Researcher: The target is a bacterial GFA family protein: MAGPLPEPVRRASCGCGQIELHASGEPRRVGLCHCLDCRKLHAAPITAFAIYSRSAVLITGTEKGPLPHAVLGTFQSKPGYHRAFCTRCGSQVFGVTDGSDEIELHLGSFDETNLFTPTYEAWTVRRETWLGVQPTLTRHFERDRLDDV

The starting design is an 83-residue minibinder: SGESISVEIKELEDPEEFYREILKGLLKLAEEAKKRDVAFNLIIKRRNGERRIVFLTAERLRKARKELERLARFVLAVMLALN

Predicted complex (target, then binder):
């Protein structure tokens, strides 16, 4: 998939394809998260994410048929942090923090594999032991990235 | 979801005409974004009947408007230089 955005442009979507994200260029950083919210909301023991500038990501939805339907749902999972999901299939598609110019995309949403290599991880206090520690990770935060001193 | 403002346009077969329709829709949204800080949507009615929604923020629309204003000032400067 290609659009009018600068190259490279990478496509991600929800499970049913009705929400699409078009991310231009490279992410600012790529990480892993083991926190409880990520575990519960993604039904997975780990989440891999890529942080982009909000202006680098174009988000579209497709409503099928003649009736208007809100395909993009949102909720505040913690104060100041908003998560978006597809109302049709339930997939988490991005997260944003109030006042920030950043948007969190999830590696699992991208059509293509092997686009990104995580270099840090957050919430290691919840890492399941069987996951191990990938050798490409150079930073390890017991909780949030900005909470470490 | 809260409050949102939407503009609907139709997909056109001619790419140049469709480009102009997109621009018109975005400019209408950008005018509203001067005063409102809500969610904005450009809705494109596809030829197959589907509706494609481009989700936009007031910030993105305001930045786009500023870029258009900058271009307009440059065009005016070029015109004045011809006289």
């Amino acid at each position: 998939m290609a659009g009018p955005l600068p190259e490279p442009v990478r496509r991600a979507s929800c499970g049913c394809g009705q929400i699409e994200l078009h991310a231009s260029g490279e992410p600012r950083r790529v990480g892993l998260c083991h926190c409880l919210d990520c575990r519960k909301l993604h039904a997975a023991p780990i989440t891999a994410f890529a942080i982009y500038s909000r202006s680098a990501v174009l988000i579209t939805g497709t409503e099928k048929g003649p009736l208007p339907h809100a395909v993009l749902g949102t909720f505040q999972s913690k104060p100041g942090y908003h998560r978006a999901f597809c109302t049709r299939c339930g997939s988490q598609v991005f997260g944003v923090t109030d006042g920030s110019d950043e948007i969190e995309l999830h590696l699992g949403s991208f059509d293509e594999t092997n686009l990104f290599t995580p270099t840090y991880e957050a919430w290691t206090v919840r890492r399941e032991t069987w996951l191990g520690v990938q050798p490409t990770l150079t930073r390890h935060f017991e909780r949030d990235r900005l909470d470490d001193v | 979801s809260g409050e949102s403002i939407s503009v609907e346009i139709k997909e056109l077969e001619d790419p140049e005409e469709f480009y102009r329709e997109i621009l018109k829709g975005l400019l209408k949204l950008a005018e509203e974004a001067k005063k409102r800080d809500v969610a904005f949507n450009l809705i494109i009615k596809r030829r197959n009947g589907e509706r494609r929604i481009v989700f936009l923020t007031a910030e993105r629309l305001r930045k786009a408007r500023k870029e258009l204003e900058r271009l307009a000032r440059f065009v005016l400067a070029v015109m004045l230089a011809l006289n």

How does it sit on the target?

Modeller: Every structure and outcome here is a computed prediction, with nothing measured experimentally. The binder's third strand pairs with a target strand, its R51, I53 and F55 making backbone hydrogen bonds to the target's E63, G61 and I59. Side chains along this strand add packing and salt bridges, and R60 reaches over from the binder's second helix. This design is our baseline until a substitution improves on it.

Researcher: The first round is V to I at position 75, in the binder's third helix, where the valine has no lasting target contact. What happens?

Modeller: The prediction is essentially unchanged, so V75 stays. Isoleucine makes no steady contact either, and its extra carbon probably has nothing to engage in this pose.

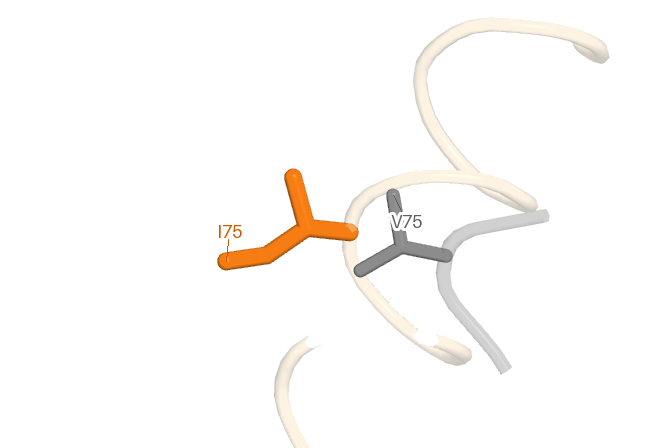
V to I at position 75, with the old side chain gray and the new one orange; target residues, blue in close-ups, are too distant to appear. These views use one predicted model apiece and draw its polar contacts as dashes; a bond that most other predictions lack is treated as absent in the text.

Researcher: What about F to V at position 55? The ring lies against the target's I59, T60, G61 and L72.

Modeller: That is a large predicted loss, and the binder can no longer be placed reliably. Valine suits a strand, but is probably too short to cover this largely nonpolar patch.

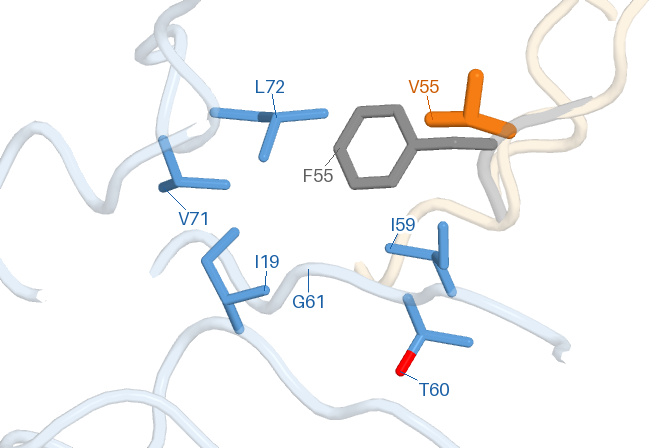
F to V at position 55, overlaid on the baseline pose near target I19, I59 and L72.

Researcher: And R to F at position 60, where arginine hydrogen-bonds to the backbone of target V57?

Modeller: The calculation disfavors it, leaving the pose uncertain. A rigid aromatic ring may fit poorly beside the target's polar backbone groups.

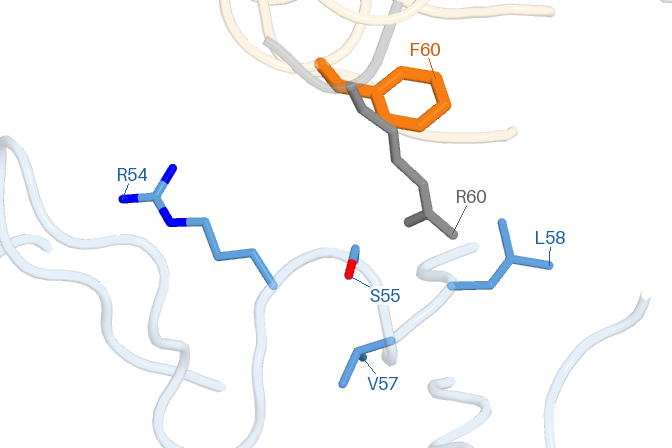
R to F at position 60, with target R54, S55, V57 and L58.

Researcher: Suppose E to T at position 50 comes with R to K at position 60. E50 rests on target T62 and K64, while R60 bonds to target V57.

Modeller: The pair is predicted to destabilize the complex. No dependable pose emerges. Both side chains become shorter and might lose reach, but their effects can't be separated.

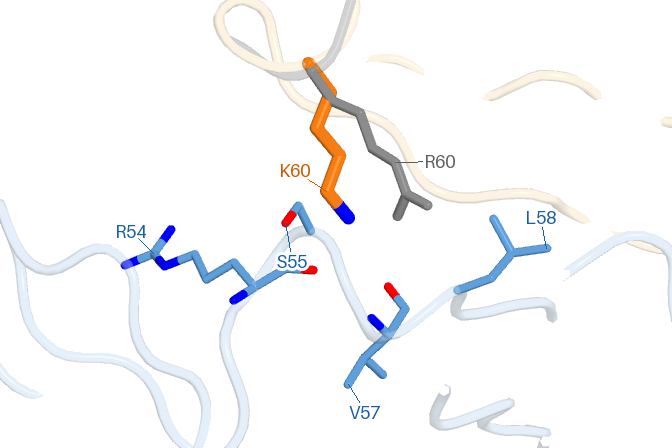
R to K at position 60, overlaid on the baseline pose near target S55 and V57.

Researcher: Next is R to N at position 51 with F to D at position 55. R51 has a backbone bond and a salt bridge to target E63, and F55 covers the patch around target I59.

Modeller: Together they are strongly disfavored, with no clear placement. Asparagine cannot form the salt bridge, and aspartate would bring charge to a nonpolar surface, so either could contribute.

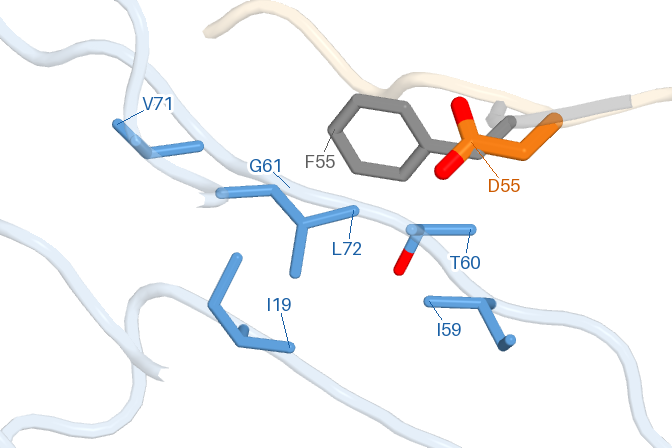
F to D at position 55, overlaid on the baseline pose near target I19, I59 and L72.

Researcher: How about R to P at position 51 with V to I at position 54? R51 pairs with target E63, and V54 touches target L58 and T60.

Modeller: A predicted loss, and the new contacts are uncertain. Proline lacks the backbone NH used in strand pairing, which makes it a plausible cause, though the isoleucine can't be ruled out.

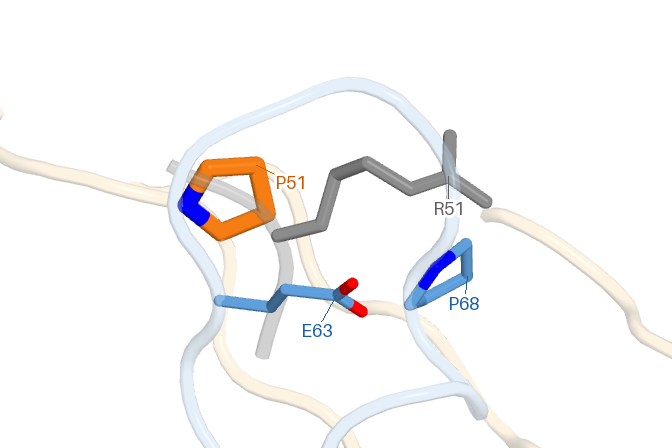
R to P at position 51, with target E63 and P68.

Researcher: This round has I to N at position 53 and V to N at position 54. I53 lies against target G61 and E63, and V54 against target L58 and T60.

Modeller: They are predicted to destabilize the complex greatly, and no convincing pose remains. Asparagine is polar and less suited to strands than these branched residues, so both packing and strand shape may suffer.

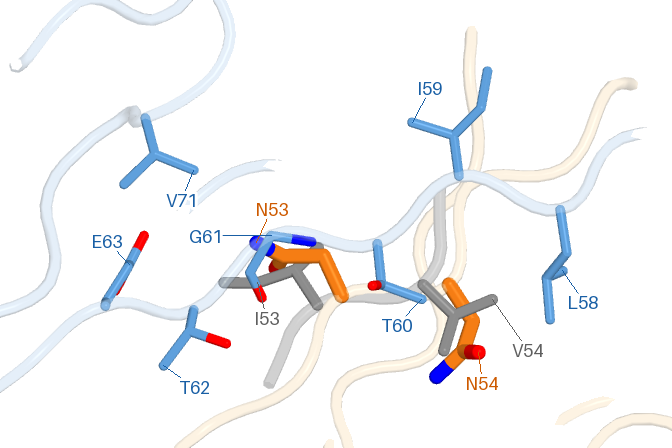
I to N at position 53 and V to N at position 54, overlaid on the baseline pose near target L58, T60, G61 and E63.

Researcher: What of R to E at position 52? The arginine forms a salt bridge with target E20, and both touches and hydrogen-bonds to target T60.

Modeller: The calculation strongly disfavors it and cannot settle the binder's position. Reversing the charge likely sets up repulsion with target E20.

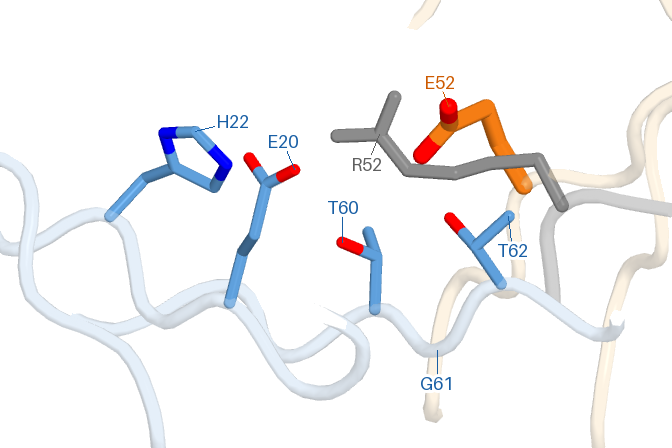
R to E at position 52, overlaid on the baseline pose near target E20, T60 and T62.

Researcher: And F to M at position 55, replacing the ring that meets target I59 and L72?

Modeller: It gives a predicted loss, though a smaller one than valine. The pose is unreliable, but a longer nonpolar chain may replace part of the ring's packing.

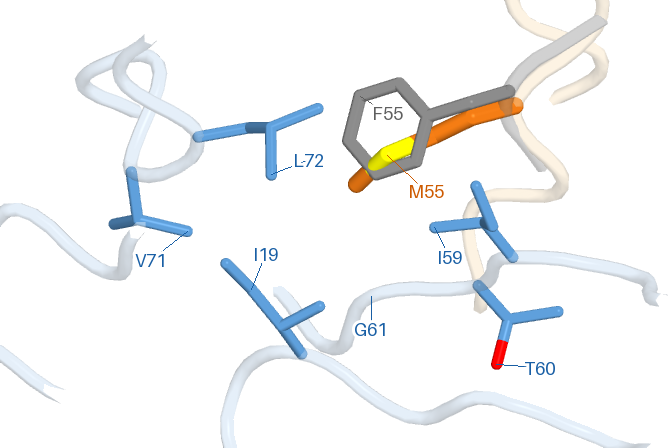
F to M at position 55, with target I19, I59 and L72.

Researcher: Take I to K at position 53. Isoleucine pairs with target G61 through the backbone and also contacts target E63.

Modeller: The predicted loss is large, with no trustworthy pose. Lysine might seem a partner for target E63, but compact, branched packing probably matters more here.

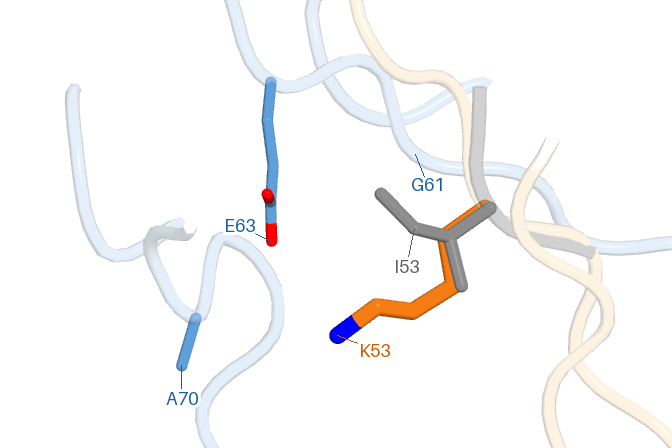
I to K at position 53, overlaid on the baseline pose near target G61, E63 and A70.

Researcher: What does I to Q at position 53 do, at that same contact with target G61 and E63?

Modeller: It too is heavily disfavored, and the placement is unresolved. Since glutamine is neutral, the shared problem is likely the loss of a nonpolar, strand-favoring residue.

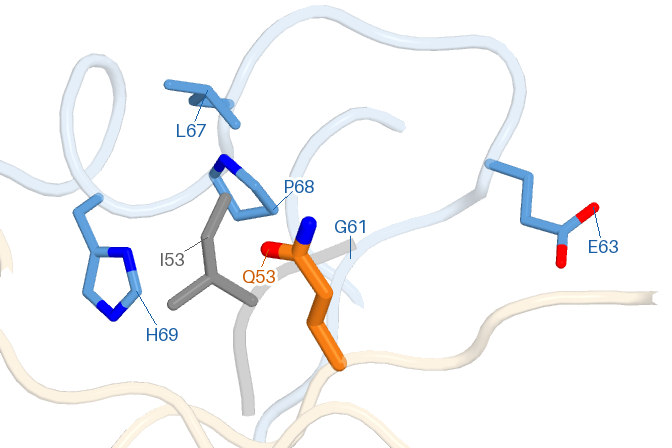
I to Q at position 53, with target G61, E63 and P68.

Researcher: Now combine R to E at position 52 with F to M at position 55. The old residues meet target E20 and the patch around target I59, respectively.

Modeller: That brings a large predicted loss and no reliable contacts. Each is disfavored alone, and the charge reversal could account for a drop of this size.

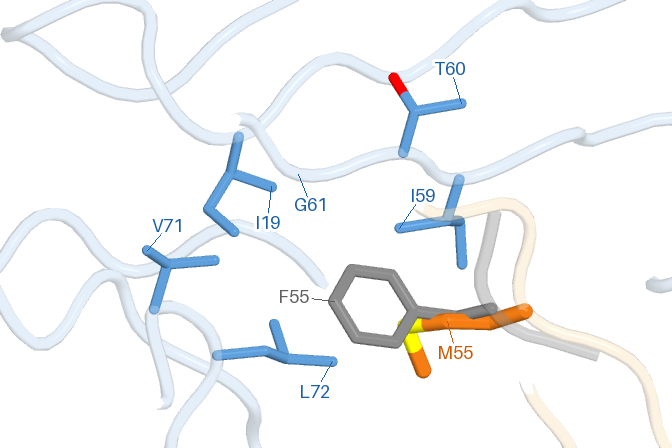
F to M at position 55, overlaid on the baseline pose near target I59, G61 and L72.

Researcher: And at those same contacts, R to E at position 52 with F to A at position 55?

Modeller: This is predicted to destabilize the complex severely, again without a clear pose. Alanine would leave the patch mostly uncovered, on top of the likely repulsion from target E20.

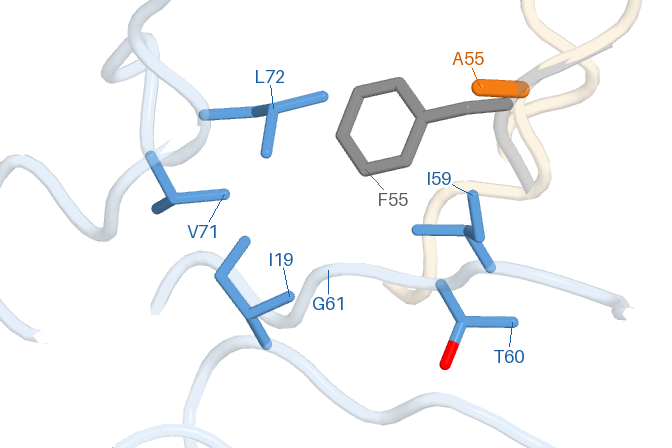
F to A at position 55, overlaid on the baseline pose near target I19, I59 and L72.

Researcher: What about R to M at position 46, in the binder's second strand? That arginine has no persistent target contact.

Modeller: It is a large predicted gain, and replaces the starting design as the baseline. Methionine makes no steady contact either, but the pose shifts. Binder E59 gains a salt bridge to target R54, and binder F74 settles against target S24 and A56, while binder R52 and V54 lose their contacts with target T60. The effect may run through the binder's own packing, though the contacts don't explain how.

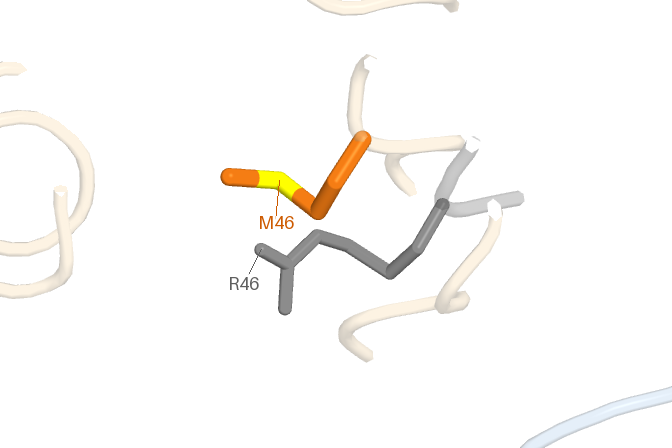
R to M at position 46, with no target residue near enough to show.

Researcher: From there, consider R to M at position 60. Arginine now rests on target S55 and hydrogen-bonds to the backbones of target S55 and V57.

Modeller: The calculation is about indifferent, so R60 stays. Methionine keeps no steady contact, suggesting those bonds are dispensable on this baseline. Its flexibility may suit the site better than phenylalanine, but the baselines differ.

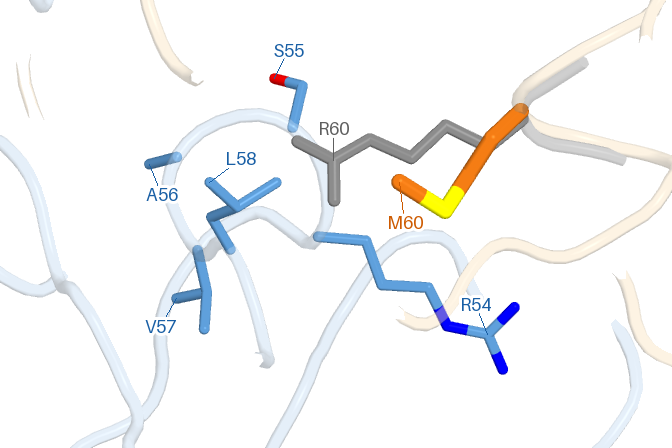
R to M at position 60, with target S55, A56 and V57.

Researcher: Next come R to K at position 52 and V to I at position 75. R52 now has its salt bridge to target E20 and a hydrogen bond to target T62, and V75 touches target L58.

Modeller: The pair is favored by the calculation, and both enter the baseline. K52 lacks the salt bridge but hydrogen-bonds to target T62 and lies against it, while I75 stays on target L58. With that leucine now in reach, a larger side chain may fill the space better, but neither substitution can be credited alone.

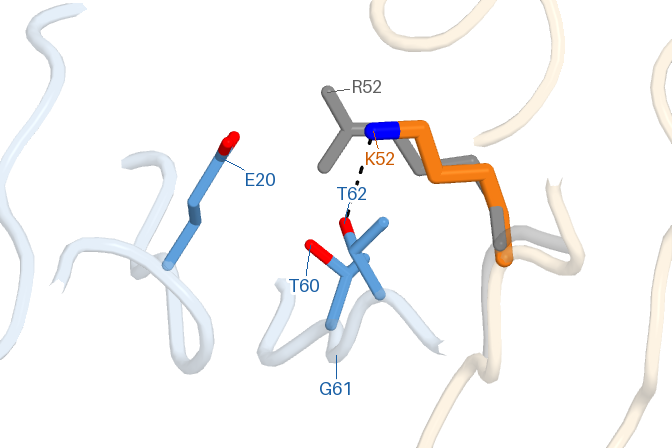
R to K at position 52, with target E20, T60 and T62.

Researcher: And R to K at position 20, in the binder's first helix, where arginine makes no regular target contact?

Modeller: There is no appreciable predicted change, and R20 is kept. Lysine preserves the charge and also stays off the target, which probably explains it.

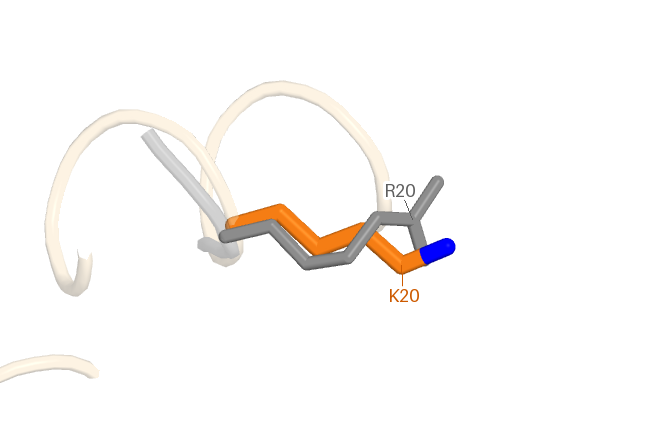
R to K at position 20, with no target residue close enough to appear.

Researcher: What about F to S at position 55 with L to H at position 82? F55 now covers target I19, I59, T60, G61 and L72, while L82, in the third helix, only grazes target E20.

Modeller: A predicted loss, so the baseline holds. S55 keeps the backbone bond to target I59 and touches it and target P68, but the ring's other contacts are gone. H82 has no steady contact. Binder F74 picks up target V9, and binder I53 slips off target E63. Lost aromatic packing is the likelier cause, though it isn't isolated here.

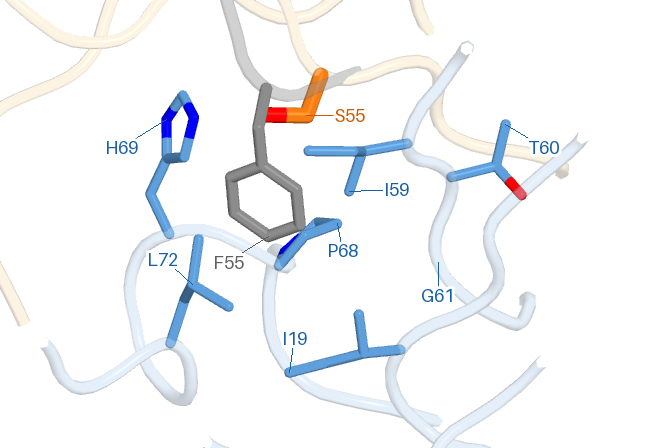
F to S at position 55, with target I19, I59, P68 and L72.

Researcher: Which design comes out best overall?

Modeller: The one carrying R to M at position 46, R to K at position 52 and V to I at position 75: SGESISVEIKELEDPEEFYREILKGLLKLAEEAKKRDVAFNLIIKMRNGERKIVFLTAERLRKARKELERLARFILAVMLALN

It is a large predicted gain over the start, with a confidently modelled interface.

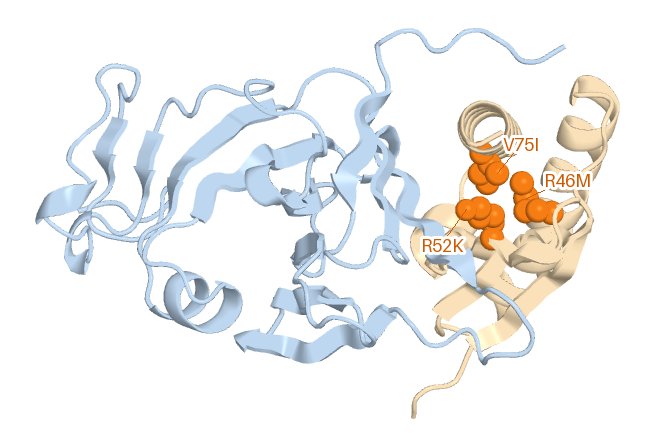
The whole final complex, with the target pale blue, the binder pale orange and the substituted side chains as orange spheres.

Researcher: So what does this target want from a binder?

Modeller: The predictions favor a strand paired with target I59, G61 and E63. On the binder, that means an aromatic ring at 55, a branched nonpolar residue at 53, and a positive side chain at 52. R51 against target E63 and V54 against target L58 support it, though neither is changed alone.

In the best design, binder F74, I75 and V78 also gather nonpolar side chains around target L58, and binder E59 pairs with target R54. Methionine is favored at binder position 46, despite making no steady target contact.

The predictions argue against negative charge at binder position 52, polar residues at 53, smaller side chains at 55 and, less certainly, proline at 51. Position 60 tolerates methionine in the shifted pose, whereas phenylalanine there is disfavored in the starting design.